# Shaping a nanobody against a mycobacterial aminotransferase

The target, a class-III aminotransferase family protein from Mycobacterium, possibly a single domain of it: MIEADGLIARAAEYGRYLRARLDELAAEFPGLVLDVRGRGLMCAFSLPTTTDRDELIRRLWQRRVIVLPSGSDSVRFRPALTVSRAEIDEAAEAVRHAVEDLA

The starting nanobody, numbered sequentially along its chain: QVQLVESGGGLVQAGGSLRLSCAASGSTSSINFMGWYRQAPGKERELVAAILTRSNFRYYADSVKGRFTISRDNAKNTVYLQMNSLKPEDTAVYYCAADLSSDDYDYWGQGTQVTVSS

Modelled complex:
């Protein structure tokens, strides 16, 4: 019970951290990282086309960052409840590199 | 709506092999992701292998790379996990999961037990 409550609170905190890192990417790449949104660790964003979205997923999976397709042009995250800040930072950097390559 | 049914689990000696199956039924034409997760007692569920159905691009966790192979039979809407060189640490309940392009819900099977004895 207490451990589960602690994990839920931590997930909310780290979800806000992940969201903030994605918001930074949207500001950096306003034509590519679109519509950042999320609830807790379930964050998502869109790309301009389905082709860009599929290519982003492929590049992230090659870097061991698992995002899932959502709708026609979005990706969403599903990190473990025990995700670390370091893992979130690594995921955000992987997104940065992949988006730079789409340009 | 999609239903996922796993099969193929069981007890096997270390070094052995098993092949898991996950049959999808229902509105399967919009599935764009299928994957296998596992959960050992007292541990979090972890992604083991996954496939993007449009591109056939595949992912494997480092702990299973080279030993496990994910494959898909499009005609049967079935995903397989061929597990070779099994180790006791592979013991877990294995779950099939799918996501649809039409919604953001994760669909899960009920799981199949894999037990690897030494």
């Amino acid at each position: 019970m207490i451990e589960a409550d602690g994990l839920i609170a931590r997930a909310a905190e780290y979800g806000r951290y992940l969201r903030a890192r994605l918001d930074e990417l949207a500001a950096e790449f306003p034509g590519l990282v679109l519509d950042v949104r999320g609830r807790g660790l379930m964050c998502a964003f869109s790309l301009p086309t389905t082709t860009d979205r599929d290519e982003l997923i492929r590049r992230l999976w090659q870097r061991r960052v698992i995002v899932l397709p959502s709708g026609s042009d979005s990706v969403r995250f599903r990190p473990a409840l025990t995700v670390s800040r370091a893992e979130i930072d690594e995921a955000a950097e992987a997104v940065r590199h992949a988006v730079e390559d789409l340009a | 709506q999609v239903q996922l049914v796993e099969s193929g689990g069981g007890l096997v000696q270390a070094g052995g092999s098993l092949r898991l199956s996950c049959a999808a039924s229902g509105s399967t034409s919009s599935i764009n992701f299928m994957g296998w997760y596992r959960q050992a007692p007292g541990k979090e569920r972890e992604l083991v292998a996954a496939i993007l159905t449009r591109s056939n691009f595949r992912y494997y966790a480092d702990s299973v790379k080279g030993r496990f192979t994910i494959s898909r039979d499009n005609a049967k809407n079935t995903v397989y996990l061929q597990m070779n060189s099994l180790k006791p640490e592979d013991t877990a309940v294995y779950y099939c999961a799918a996501d649809l392009s039409s919604d953001d819900y994760d669909y899960w099977g009920q799981g199949t037990q894999v037990t690897v004895s030494s």

The target site spans a helical face (Thr50, Thr51, Arg53, Asp54, Ile57, Arg58, Trp61), strand residues (Leu68, Pro69, Ser70, Arg76) and loop residues (Arg64, Ile66, Gly71, Arg78). The starting nanobody has no dependable pose against it.

None of these nanobodies has been made or assayed, so every structure and outcome is a prediction. Each variant is built on the running best and compared with it.

## 1. What does L52N do?

Leu52 sits in the nanobody's CDR2, with no contacts that can yet be assigned. The variant underperforms the start in silico. Its pose is also uncertain, leaving the drop unexplained.

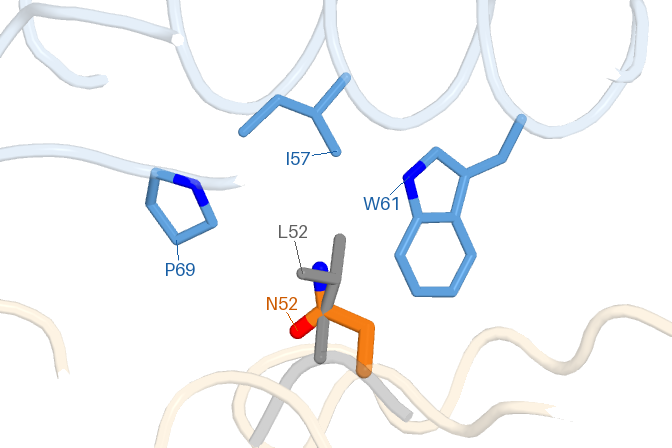
L52N near target Ile57, Trp61 and Pro69, with the old side chain gray, the new one orange and target residues blue. In every panel, a dashed line is a polar contact in that particular model; the text goes by what most predictions agree on, which may be fewer bonds.

## 2. How does I51N/L52Y compare?

These CDR2 neighbors, neither with known contacts, become an amide and an aromatic. In silico, the variant runs about level with the start. Its placement remains unresolved, and neither change is kept.

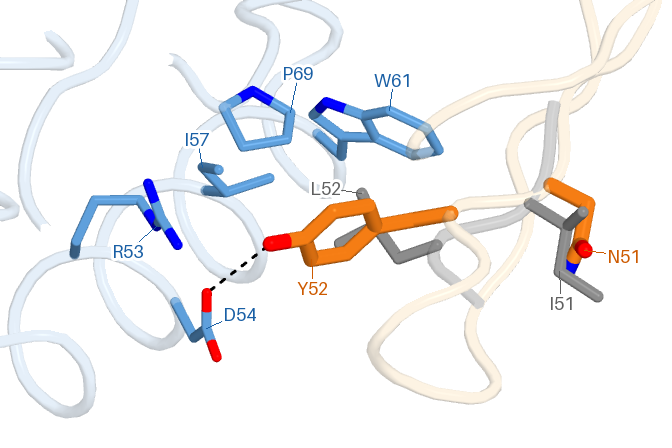
I51N/L52Y near target Asp54, Ile57, Trp61 and Pro69.

## 3. What happens with A50R?

A long, charged side chain replaces CDR2's small Ala50, whose contacts are unknown. The result underperforms in silico, with no trustworthy pose to show why.

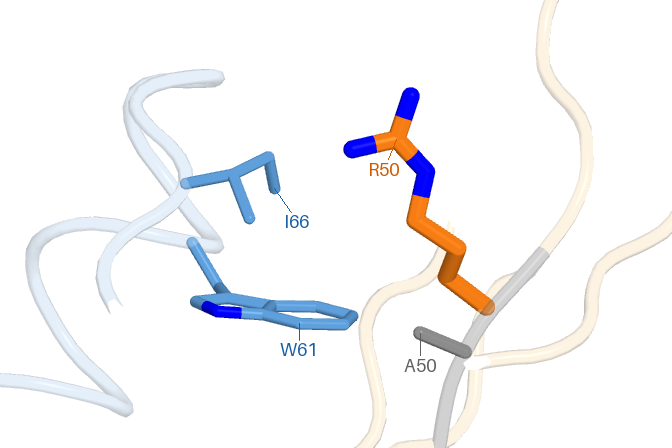
A50R beside target Trp61 and Ile66.

## 4. Where does M34V/F57V lead?

Met34 in CDR1 and Phe57 in CDR2, both without established contacts, shrink to valine. This variant far outperforms the start in silico and becomes the running best.

A pose emerges, with Val57 resting against target Arg58 and Trp61, while Val34 makes no consistent target contact. A compact side chain may fit the helix better, or Val34 may help from within the fold. The effects cannot be separated.

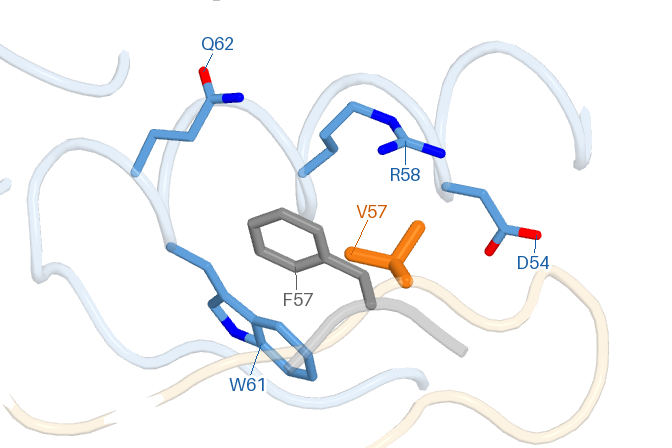
F57V with target Asp54, Arg58, Trp61 and Gln62.

## 5. What difference does D106E make?

Asp106 in CDR3 forms salt bridges with target Arg76 and Arg78. Lengthened to glutamate, it outperforms the running best in silico, and the change is carried forward. Glu106 has the same partners, so the extra methylene may simply let the carboxylate reach them more comfortably.

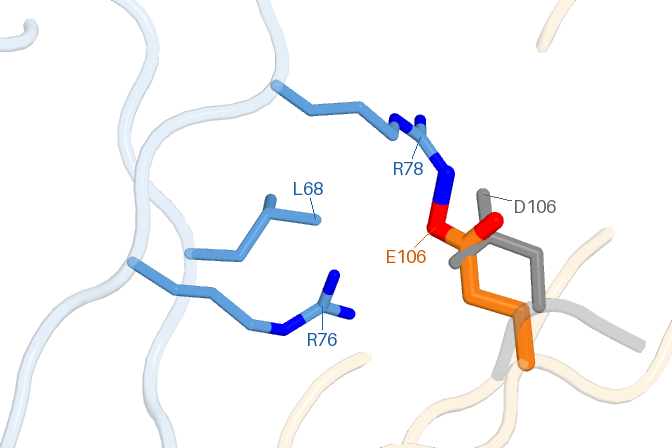
D106E with target Leu68, Arg76 and Arg78.

## 6. How does L52I fare?

The nanobody's Leu52 now nestles against target Asp54, Ile57, Trp61 and Pro69. Its isomer underperforms by a wide margin in silico.

Ile52 loses touch with Asp54. The nanobody's Asn32 gains a hydrogen bond to the backbone of target Gly71, while its Asp104 loses one to target Ser70. Branching closer to the backbone probably alters the fit enough to shift the whole interface.

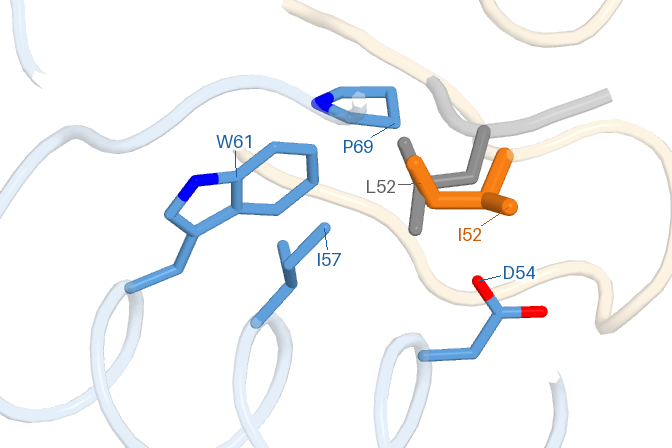
L52I among target Asp54, Ile57, Trp61 and Pro69.

## 7. What comes of R58T/D99I?

The nanobody's Arg58, in CDR2, only grazes target Trp61, and Asp99 in CDR3 forms a salt bridge with target Arg76. In silico, the pair of changes outperforms the running best, and both are kept.

Thr58 remains peripheral. Ile99 trades the salt bridge for packing against target Leu68, and the nanobody's Asp104 gains a backbone hydrogen bond to Arg76. That rearrangement may help, as may removing a positive charge near an arginine-rich site, but neither change is tested alone.

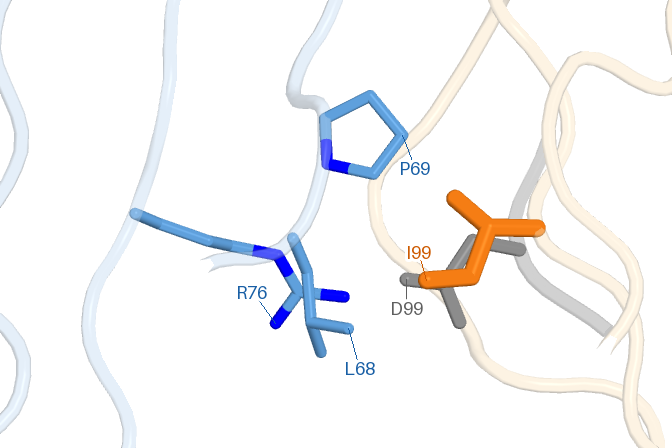
D99I with target Leu68, Pro69 and Arg76.

## 8. What is the effect of V57W/E106Y?

Aromatics replace Val57, which lies against target Arg58 and Trp61, and Glu106, which pairs with target Arg76 and Arg78. The variant heavily underperforms in silico.

The new Trp57 touches only Arg58, and Tyr106 leans on Leu68 and Arg78 without salt bridges. The nanobody's Leu52 and Ser55 also let go of target Asp54. Excess bulk, lost charge or both could be responsible.

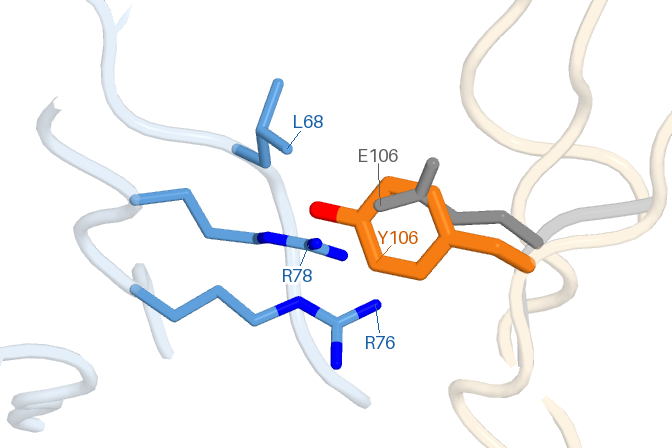
E106Y with target Leu68, Arg76 and Arg78.

## 9. How does L52Y/Y59R turn out?

Leu52 fits between the target helix and Pro69, while Tyr59, also in CDR2, covers target Trp61 and Ile66. Changing both gives a design that severely underperforms in silico. It has no reliable pose, possibly because both hydrophobic contacts are disturbed at once.

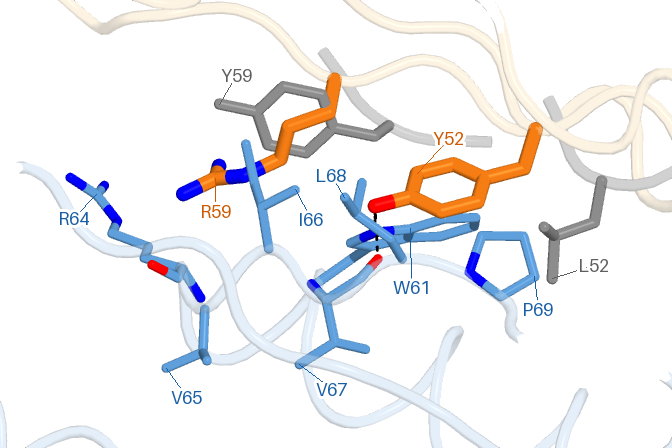
L52Y/Y59R near target Trp61, Arg64, Ile66, Leu68 and Pro69.

## 10. What does Y59M/D104E bring?

Tyr59 lies on target Trp61 and Ile66. Asp104 in CDR3 hydrogen-bonds to target Ser70 and meets Arg76 through packing and a backbone hydrogen bond. In silico, the variant underperforms sharply.

Met59 keeps tyrosine's partners. Glu104 retains Ser70 but leaves Arg76, forming a salt bridge with target Arg37, and the nanobody's Ser55 loses target Asp54. The longer acid may pull CDR3 out of place, or methionine may be a poor substitute for a ring.

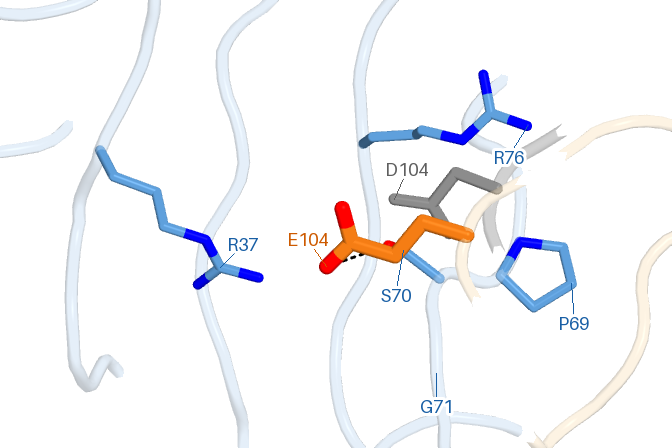
D104E with target Arg37, Ser70 and Arg76.

## 11. And Y59Q/E106P?

Glutamine replaces the ring on target Trp61 and Ile66, and proline replaces the acid facing target Arg76 and Arg78. The combination greatly underperforms in silico.

Gln59 keeps its neighbors and adds a hydrogen bond to Trp61's backbone, but Pro106 has no lasting contact. The nanobody's Leu52 and Ser55 again leave target Asp54. The missing salt bridges are a plausible cause, though not an isolated one.

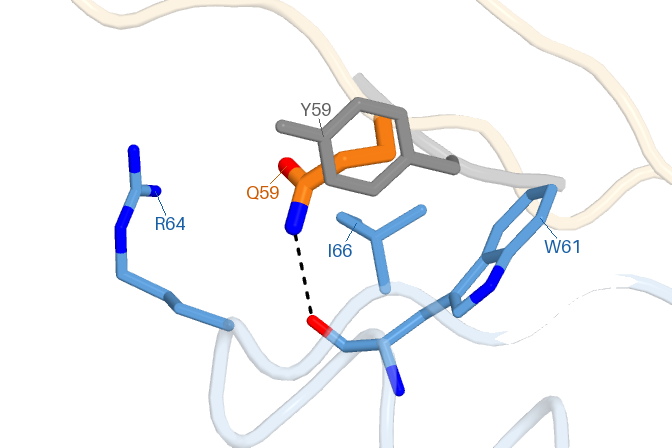
Y59Q beside target Trp61, Arg64 and Ile66.

## 12. Where does F33Y/I99N land?

Phe33 in CDR1 contacts target Trp61, Leu68 and Pro69, and Ile99 contacts Leu68. This more polar variant roughly matches the running best in silico and is not kept.

Tyr33 holds Leu68 and Pro69 but loses Trp61, while Asn99 swaps its packing for a hydrogen bond to Pro69's backbone. These positions may be tolerant, or gains and losses may cancel.

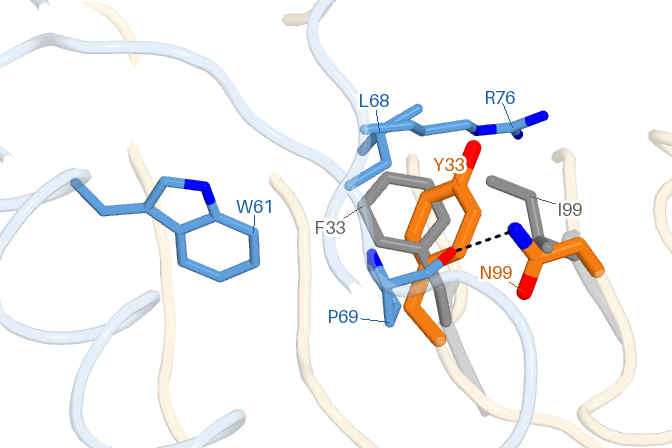
F33Y/I99N with target Trp61, Leu68, Pro69 and Arg76.

## 13. How does L52F/D104E perform?

Both side chains grow: Leu52 against the target helix and Pro69, and Asp104 against target Ser70 and Arg76. The variant underperforms drastically in silico and no longer settles on the target. Either position may be sensitive to size.

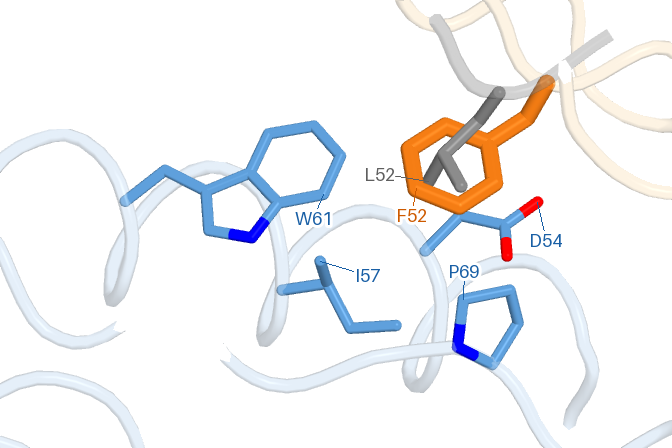
L52F near target Asp54, Ile57, Trp61 and Pro69.

## 14. What follows from N32S/A50D?

Asn32 in CDR1 touches target Pro69, and Ala50 tucks against target Trp61. In silico, this variant underperforms by a long way, and its pose becomes uncertain. Burying a charge beside tryptophan is likely costly, although Ser32 could contribute.

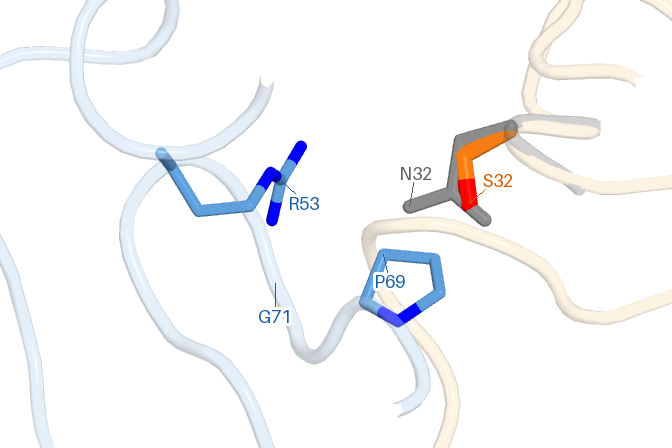
N32S laid onto the earlier design's pose, near target Arg53, Pro69 and Gly71.

## 15. What about Y59R/D104V?

Arginine replaces the tyrosine on target Trp61 and Ile66, and valine replaces the aspartate at target Ser70 and Arg76. The outcome is a large underperformance in silico.

Arg59 keeps the same partners, but Val104 retains only the backbone hydrogen bond to Arg76. The nanobody's Leu52 and Ser55 lose target Asp54. Valine's side chain cannot hydrogen-bond to Ser70, which may account for part of the drop.

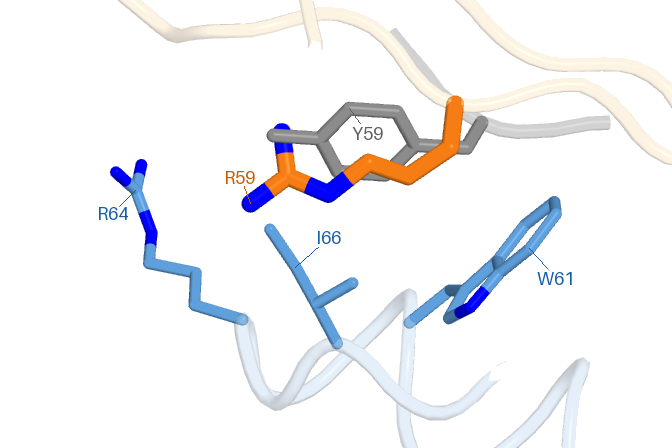
Y59R with target Trp61, Arg64 and Ile66.

## 16. What does T58D/Y59R yield?

Thr58 brushes target Trp61, while Tyr59 sits against Trp61 and Ile66. With opposite charges in their places, the design steeply underperforms in silico.

Asp58 and Arg59 touch the same residues as before, so the contacts offer no explanation. Arginine may suit this hydrophobic patch less well than a ring, especially near target Arg64.

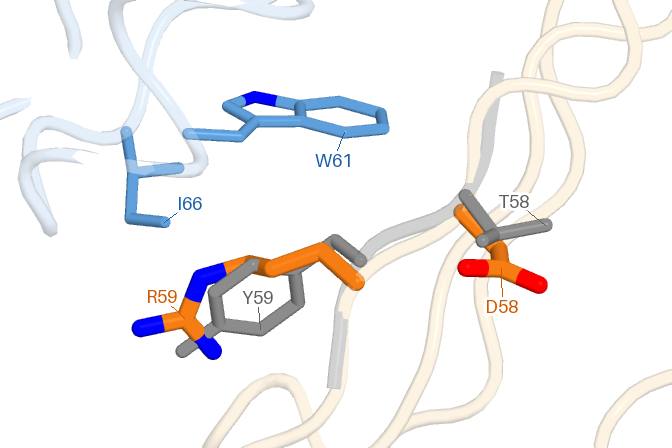
T58D/Y59R beside target Trp61 and Ile66.

## What this target wants

The overall best is variant 7, carrying M34V/F57V/R58T/D99I/D106E. It far outperforms the start in silico and has a confidently predicted interface.

Its sequence: QVQLVESGGGLVQAGGSLRLSCAASGSTSSINFVGWYRQAPGKERELVAAILTRSNVTYYADSVKGRFTISRDNAKNTVYLQMNSLKPEDTAVYYCAAILSSDDYEYWGQGTQVTVSS

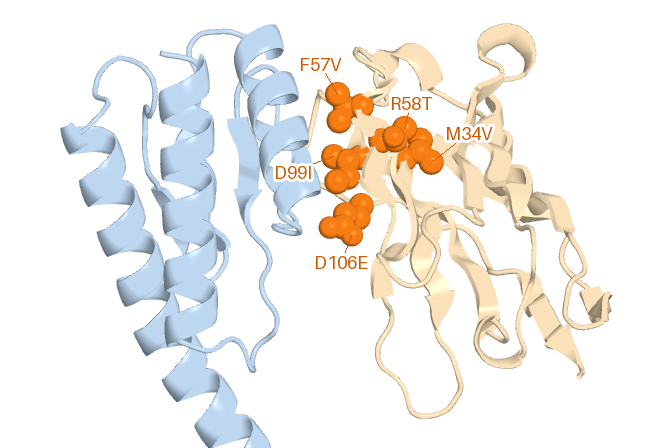
The final complex, with the target pale blue, the nanobody pale orange and side chains that differ from the start as orange spheres.

The predictions favor close hydrophobic packing around target Trp61, supplied by the nanobody's Phe33, Ala50, Leu52, Val57 and Tyr59. Leucine is preferred at 52, where even isoleucine costs heavily. Small side chains appear to suit 50 and 57, and an aromatic 59, although the evidence at 57 and 59 comes only from paired changes. Positions 33 and 99 look more flexible.

Around that core, the models favor complementary polar groups. The nanobody's Arg54 and Ser55 engage target Asp54, and its framework Asp62 pairs with target Arg64. In CDR3, the short Asp104 meets target Ser70 and Arg76, while the longer Glu106 reaches Arg76 and Arg78.

The predictions argue against charge at 50, reshaping Leu52, replacing Tyr59 or Asp104, and removing the acid at 106. They also disfavor variants that pull CDR2 away from target Asp54, even when a new hydrogen bond or salt bridge appears elsewhere.